Shaping a minibinder for a DUF2190 family protein

How do you cover a surface where greasy and charged side chains lie side by side? That is the problem posed by our target, a DUF2190 family protein from the TACK group. Its strands display aromatic and aliphatic groups among acids and lysines, next to a loop rich in positive charge. A binder has to bury the nonpolar parts while leaving the polar ones with water or a partner.

The target sequence is: MPVVTVKHTFILNRVKGRNMLFIWADAEVADGENIYARDLGLKTIYDAEVHSNDANINASGTVIRPGSYDNYITVYGSDVSGTVAVAAGSFSAIVKAIGI

We start from this helical minibinder of 79 residues: QSYEEFEEKYDAEFWDRAFTTNKDEFLKKVWDLIDEFLEENGITDPKEMTEEQQEELVEGYYKLNMEIAEEFIKQEEQQ

Predicted structure:
């Protein structure tokens, strides 16, 4: 289970009926784990970027929206060679997300 | 014209259409704004960001909103 720490929440907008939040968070997460909108303080994730805080690990994330609820980021991690998934255990990541 | 005056010209339905018509391009521009701002100000930790810098980022986002709306209006006028 990921450990997510929201470092800062930026309120980017005030456009009528359309707030936008930019969430900057740290996470301890394993390859293939999910970070949910609620873990970031969001109702909906519009998009996200995941970066590794570990020089030996490449990280990325994909936003999945499975319908009305519970959208999430699936996190991926591999070693810097790009050929081996991170072994068991978690790595340190930075998660930047925009949403409402 | 100020952002507030510009925003008041249009209703929420207009803004929703303006942002969703080119959603992928809009999201890309939002990330570019954020990434360029963080780089220009040397911000690598959100705790480093001052209240003034946060307000500056929001101002940039408002300018982006106006640009997107103007582009959307041009597209509508060509119909």
């Amino acid at each position: 289970m990921p450990v997510v720490t929201v470092k800062h929440t930026f309120i980017l907008n005030r456009v009528k009926g359309r707030n936008m939040l930019f969430i900057w968070a740290d996470a301890e997460v394993a390859d293939g784990e999910n970070i949910y909108a609620r873990d970031l303080g969001l109702k909906t994730i519009y998009d996200a970027e995941v970066h590794s805080n570990d020089a030996n690990i490449n990280a990325s994330g994909t936003v999945i929206r499975p319908g009305s609820y519970d959208n999430y980021i699936t996190v991926y991690g591999s070693d810097v060679s790009g050929t081996v998934a991170v072994a068991a255990g978690s790595f340190s990541a930075i998660v930047k997300a925009i949403g409402i | 014209q100020s952002y507030e005056e510009f925003e008041e010209k249009y209703d929420a339905e207009f803004w929703d259409r303006a942002f969703t018509t080119n959603k992928d391009e809009f999201l890309k521009k939002v990330w570019d704004l954020i990434d360029e701002f963080l780089e220009e100000n040397g911000i690598t930790d959100p705790k480093e960001m001052t209240e003034e810098q946060q307000e500056e980022l929001v101002e940039g986002y408002y300018k982006l909103n106006m640009e997107i709306a103007e582009e959307f209006i041009k597209q509508e006028e060509q119909q």

Every structure and binding change here is a computational prediction, not an observation.

At the start, the binder's first two helices meet the target loop around V15 and K16. Helix 3 lies across the strands, the following loop reaches target W24 and F10, and helix 4 runs past target L12 and N13. Each step makes substitutions in the best design so far, which we call the incumbent.

Scoring W31->H with I43->W suggests poorer binding to the target. Binder W31, on helix 3, rests against target F22, D47 to E49 and K96 to I98, and hydrogen bonds to D47. Binder I43, in the loop, touches target W24. The variant has no reliable placement, so there are no new contacts to read. Histidine may be too small for the patch that tryptophan covers, but the added bulk at 43 could also be responsible.

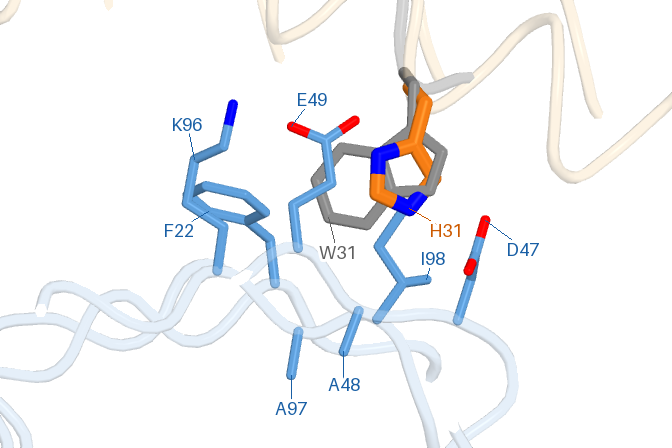
W31->H among target F22, D47 to E49 and K96 to I98, with the old side chain gray, the new one orange and target residues blue. Each close-up shows one of several predicted models, with close polar atoms joined by dashes; only those that persist from model to model count as bonds in the text.

Introducing A12->L and E59->K leaves predicted affinity about the same. On helix 2, alanine touches target K16, whereas leucine reaches R18, and binder E7 loses its hold on K16. Position 59, on helix 4, makes no lasting contact with either charge. This looks like one loop contact traded for another, and the incumbent stays.

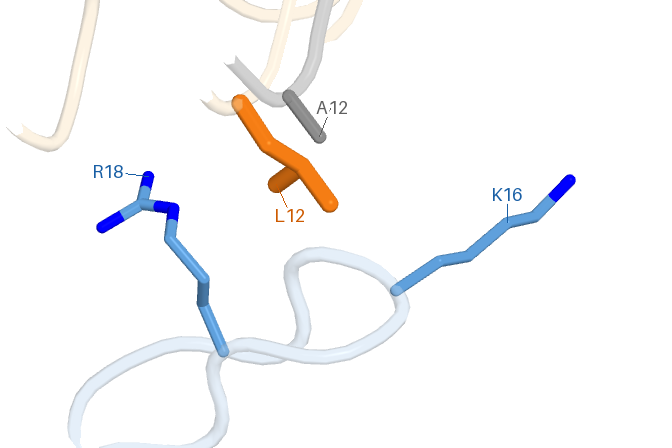
A12->L beside target K16 and R18.

When you put D35->P and P46->I into the binder, predicted affinity falls. Binder D35 sits near target E49, acid beside acid, while P46 nestles against target K7, H8 and W24. No dependable pose emerges afterward. Proline removes the like charge but may disrupt helix 3, and isoleucine may loosen the loop that P46 constrained.

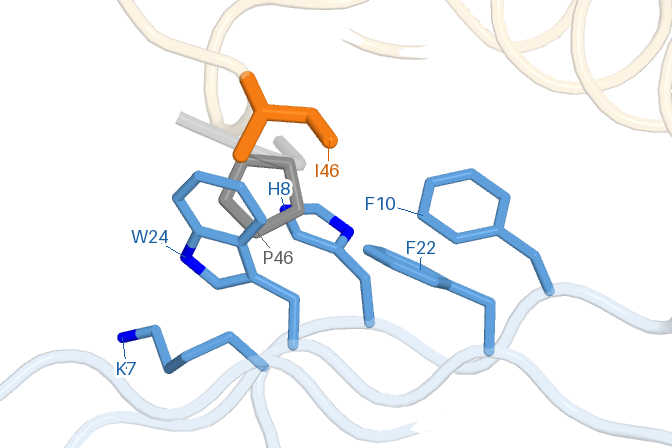
P46->I with target K7, H8, F10, F22 and W24.

For E7->Y with W31->H, the calculation suggests poorer binding. Binder E7, on helix 1, lies against target V15 and K16 and hydrogen bonds to the K16 backbone. Where the variant sits is uncertain. Histidine at 31 has now lost with two different partners, which casts suspicion on it without isolating it.

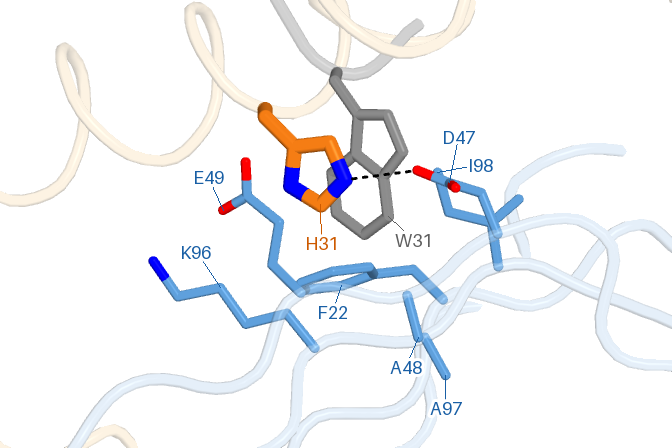
W31->H with target F22, D47, E49, K96 and I98.

Introducing V30->L and Y61->I leaves modelled affinity essentially unchanged. Leucine at 30 touches target I98, as valine does. On helix 4, isoleucine keeps the tyrosine's contact with target L12 but gives up N13 and M20. Meanwhile binder Y3 gains a hydrogen bond to target N13, and binder E7 shifts from the backbone of K16 to that of R14. Gains and losses may cancel, and neither substitution is kept.

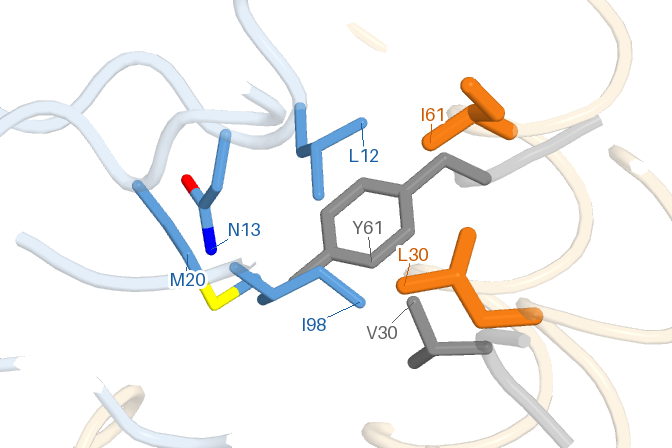
Y61->I and V30->L with target L12, N13, M20 and I98.

Put in D45->P and Q54->I, and expected affinity falls. Binder D45, in the loop, only grazes target K7 and W24, while Q54 on helix 4 leans on target F10. The variant cannot be placed with confidence. A second proline directly before binder P46 might distort the loop, though losing the glutamine could matter as much.

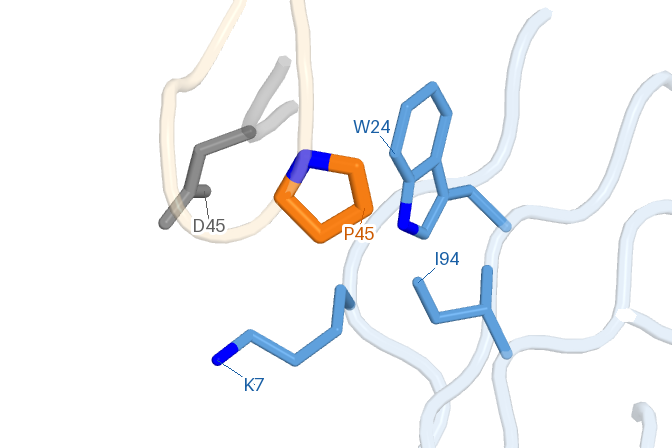
D45->P near target K7, W24 and I94.

Modelling Y3->M with L38->M suggests weaker binding. Binder Y3 just brushes target R14 and V15, and L38 on helix 3 sits against target W24. Methionine is nonpolar too, but its flexible chain may supply less shape than a ring or a branch. Without a trustworthy new pose, the contacts cannot settle the cause.

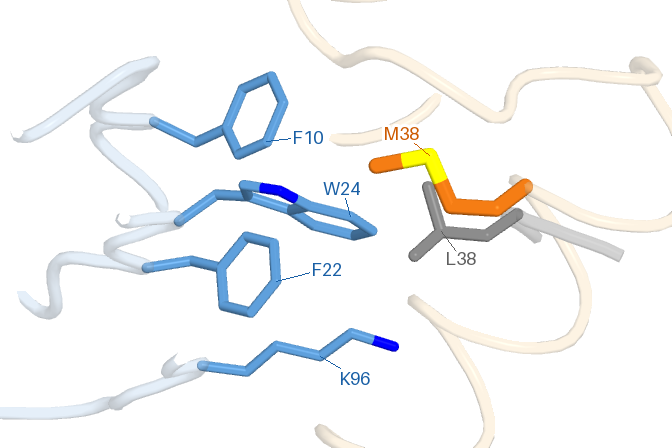
L38->M with target F10, F22, W24 and K96.

Introducing F26->Y and W31->Y, both on helix 3, lowers predicted affinity. Binder F26 lies against target M20, so tyrosine could bring a hydroxyl into nonpolar surroundings. At 31, it offers a smaller ring to the patch between target F22 and I98. Both explanations are inferences, since no clear binding geometry results.

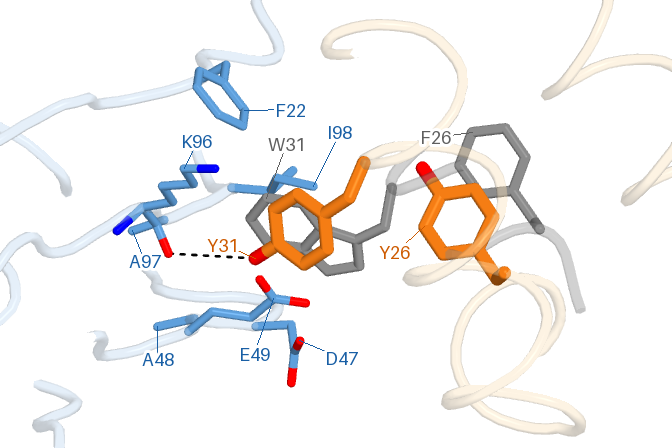
W31->Y and F26->Y with target F22, D47 to E49 and K96 to I98.

When you put in D35->A and D45->V, computed affinity drops. Alanine suits a helix and removes the acid near target E49, while valine replaces an aspartate that hardly reaches target K7 and W24. Yet the variant finds no convincing pose, and the old contacts do not explain why. The starting design is still the incumbent.

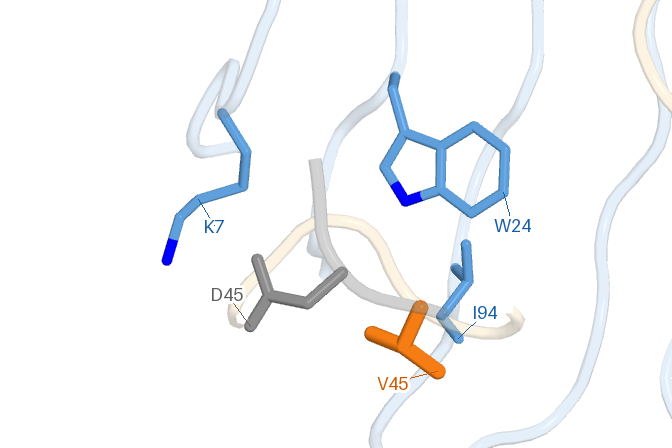
D45->V near target K7, W24 and I94.

Scoring L27->V with M49->F suggests much better binding. On helix 3, leucine only skims target Y46 and I98, whereas the shorter valine settles against D47. In the loop, phenylalanine keeps methionine's contact with target F10, now ring against ring. Elsewhere, binder E7 leaves target K16 for N13 and R18, and binder D16 loses its salt bridge to R18. A closer fit of helix 3 and a firmer aromatic contact are both plausible, and we cannot divide the credit. Both substitutions enter the new incumbent.

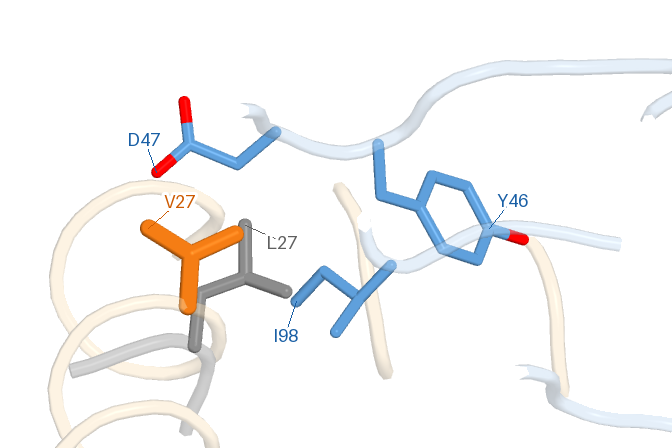
L27->V with target Y46, D47 and I98.

Introducing Q1->M and I73->L decreases predicted affinity. Neither the binder's first residue nor position 73 on helix 4 holds the target, before or after. Binder E7 trades target N13, V15 and R18 for a backbone hydrogen bond with K16, but local contacts do not explain how such distant changes act. We discard both.

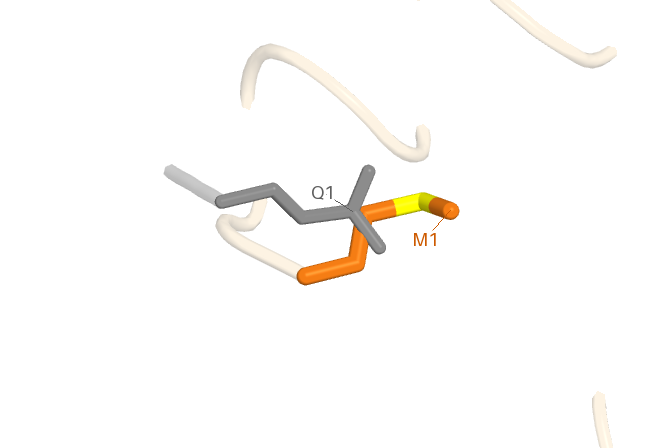
Q1->M, with the old binder laid onto the new pose and no target residue close enough to draw.

With E7->V and L57->I in the binder, modelled affinity falls. The incumbent's E7 hydrogen bonds to target N13 and forms a salt bridge with R18. Valine can do neither and simply touches K16. On helix 4, isoleucine retains leucine's contact with target L12. The lost polar interactions seem the likelier cause, even though binder D16 regains its bridge to R18.

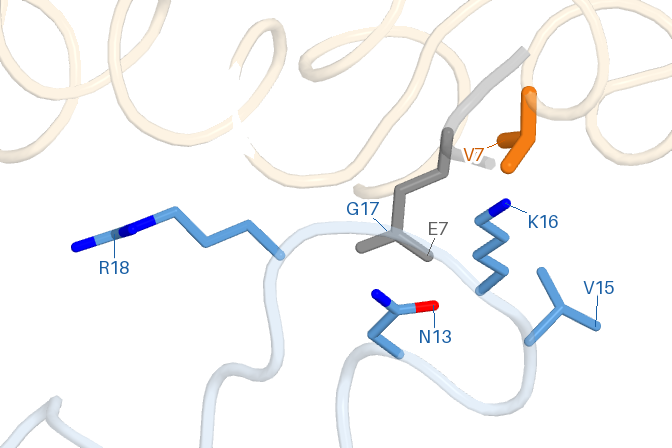
E7->V with target N13 and V15 to R18.

For Y61->S with N65->M, the calculation suggests better binding. Tyrosine spans target L12, N13 and M20, while serine stays on L12 and hydrogen bonds to its backbone. One turn along helix 4, methionine covers N13 and M20, where asparagine scarcely reached N13. Binder W15 also gains target V15 and M20. The pair appears to share out the tyrosine's job while adding a hydrogen bond, and both are carried forward.

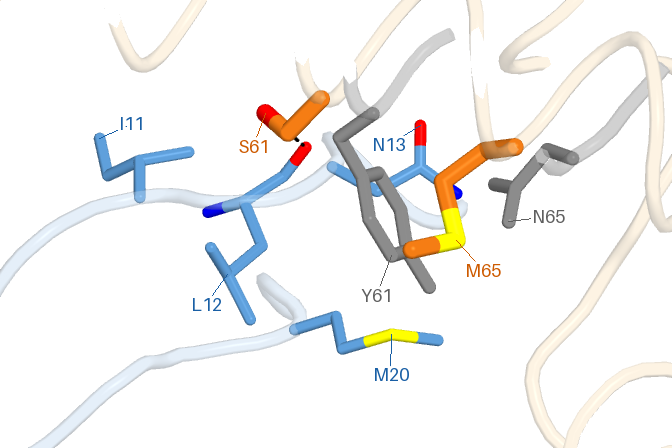
Y61->S and N65->M with target I11, L12, N13 and M20.

Introducing W31->Y and D45->V reduces expected affinity. Tyrosine preserves the hydrogen bond to target D47 and still touches F22, E49 and I98, but no longer covers A48, K96 or A97. Valine at 45 loses a faint contact with target W24, and binder I43 leaves W24 too. The hydrogen bond alone may not replace tryptophan's breadth, although the loop change clouds that reading. The incumbent stands.

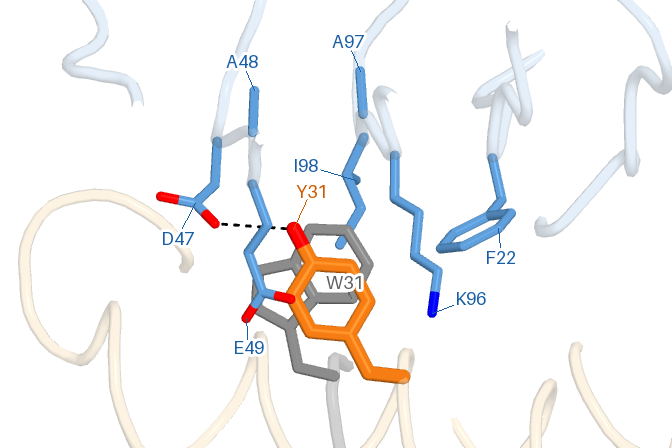
W31->Y with target F22, D47 to E49 and K96 to I98.

When you put in S61->F and M65->K, predicted affinity falls sharply. Phenylalanine reaches target L12, N13 and M20 but forfeits serine's hydrogen bond. Lysine hydrogen bonds to N13 and lets go of M20, while binder W15 loses target V15 and M20. A positive charge may be poorly suited to this partly nonpolar spot beside a basic loop. Neither change is kept.

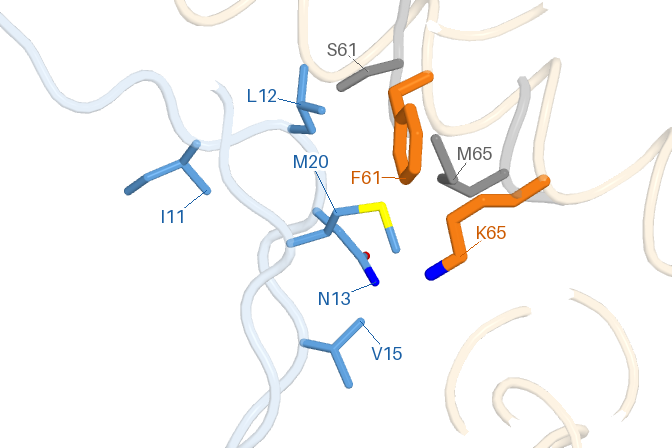
S61->F and M65->K with target I11, L12, N13, V15 and M20.

Modelling D45->E with S61->V suggests far poorer binding. Glutamate, like aspartate, only grazes target W24. Valine still touches target L12, but its side chain cannot hydrogen bond to the backbone, and binder Q54 also loses a hydrogen bond to target H8. Helix 4 thus gives up polar anchors along this strand, which may contribute to so large a drop.

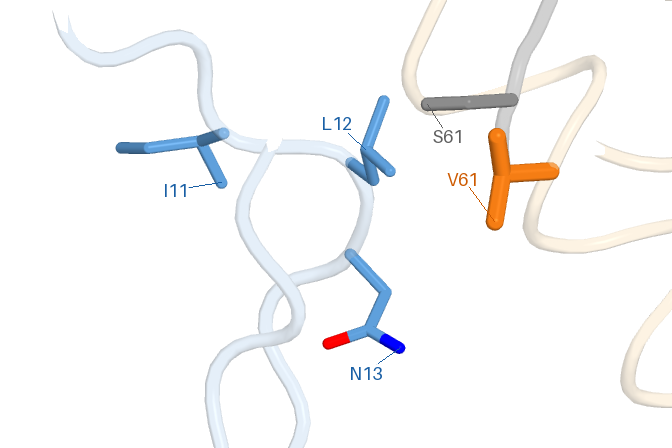
S61->V with target I11, L12 and N13.

Introducing F6->T and A12->N leaves computed affinity about where it was. Threonine on helix 1 drops a marginal contact with target N13. Asparagine on helix 2 engages the target loop more fully than alanine, touching V15 and R18 and hydrogen bonding to the R18 backbone, while binder E7 loses V15. The added contacts bring no clear net benefit, so the incumbent remains.

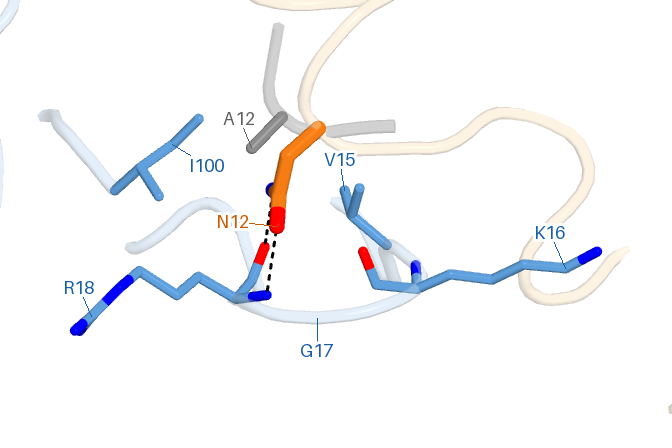
A12->N with target V15 to R18 and I100.

When you put V58->Q and S61->F into the binder, predicted affinity rises. Valine at 58 rests against target I11, whereas glutamine hydrogen bonds to its backbone. Phenylalanine gives up serine's hydrogen bond and covers target L12 and F22. Binder V30 gains L12, though M65 leaves target M20. Recall that F61 fared badly alongside K65. Here methionine remains, and Q58 may take over the backbone anchoring, freeing position 61 for nonpolar packing. Both substitutions are kept.

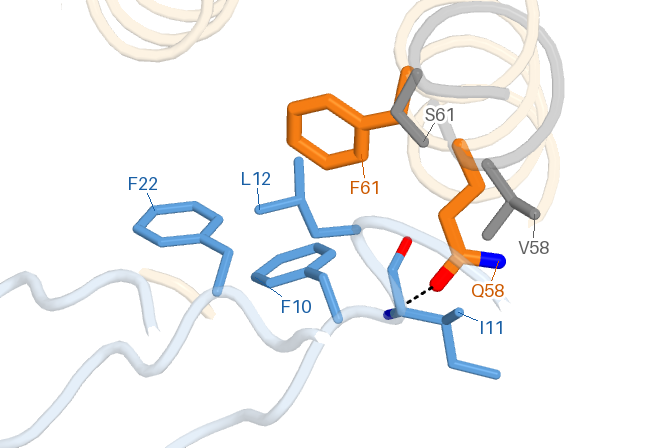
S61->F and V58->Q with target F10, I11, L12 and F22.

That incumbent is the best design overall, and it is predicted to bind far better than the start. It carries L27->V, M49->F, V58->Q, N65->M and, by way of serine, Y61->F.

Its sequence is: QSYEEFEEKYDAEFWDRAFTTNKDEFVKKVWDLIDEFLEENGITDPKEFTEEQQEELQEGFYKLMMEIAEEFIKQEEQQ

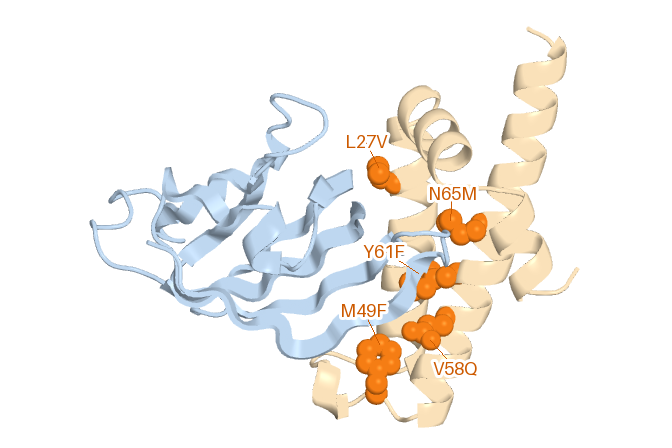
The final complex, with the target pale blue, the binder pale orange and side chains that differ from the start as orange spheres.

So what does this target want? Because substitutions came in pairs, preferences at single positions are inferences. On the strands, the predictions favor a broad tryptophan at binder position 31, hydrogen bonded to target D47 and flanked by compact nonpolar side chains at 27 and 30. They favor phenylalanine at 49 against target F10 and W24, with binder L38, I43 and P46 also gathered around W24.

Along helix 4, they favor nonpolar packing combined with a side chain that hydrogen bonds to the target backbone: serine at 61 or, better, glutamine at 58 with phenylalanine at 61, in each case with methionine at 65. At the basic loop, they favor keeping binder E7, which ends in a salt bridge with target R14.

The predictions discourage smaller rings at 31, lysine at 65, proline at 35 and changes at 45 or 46, all of which appear only in losing pairs. The binder they favor covers the exposed nonpolar side chains while keeping a polar hold on the backbone of the strand beside them.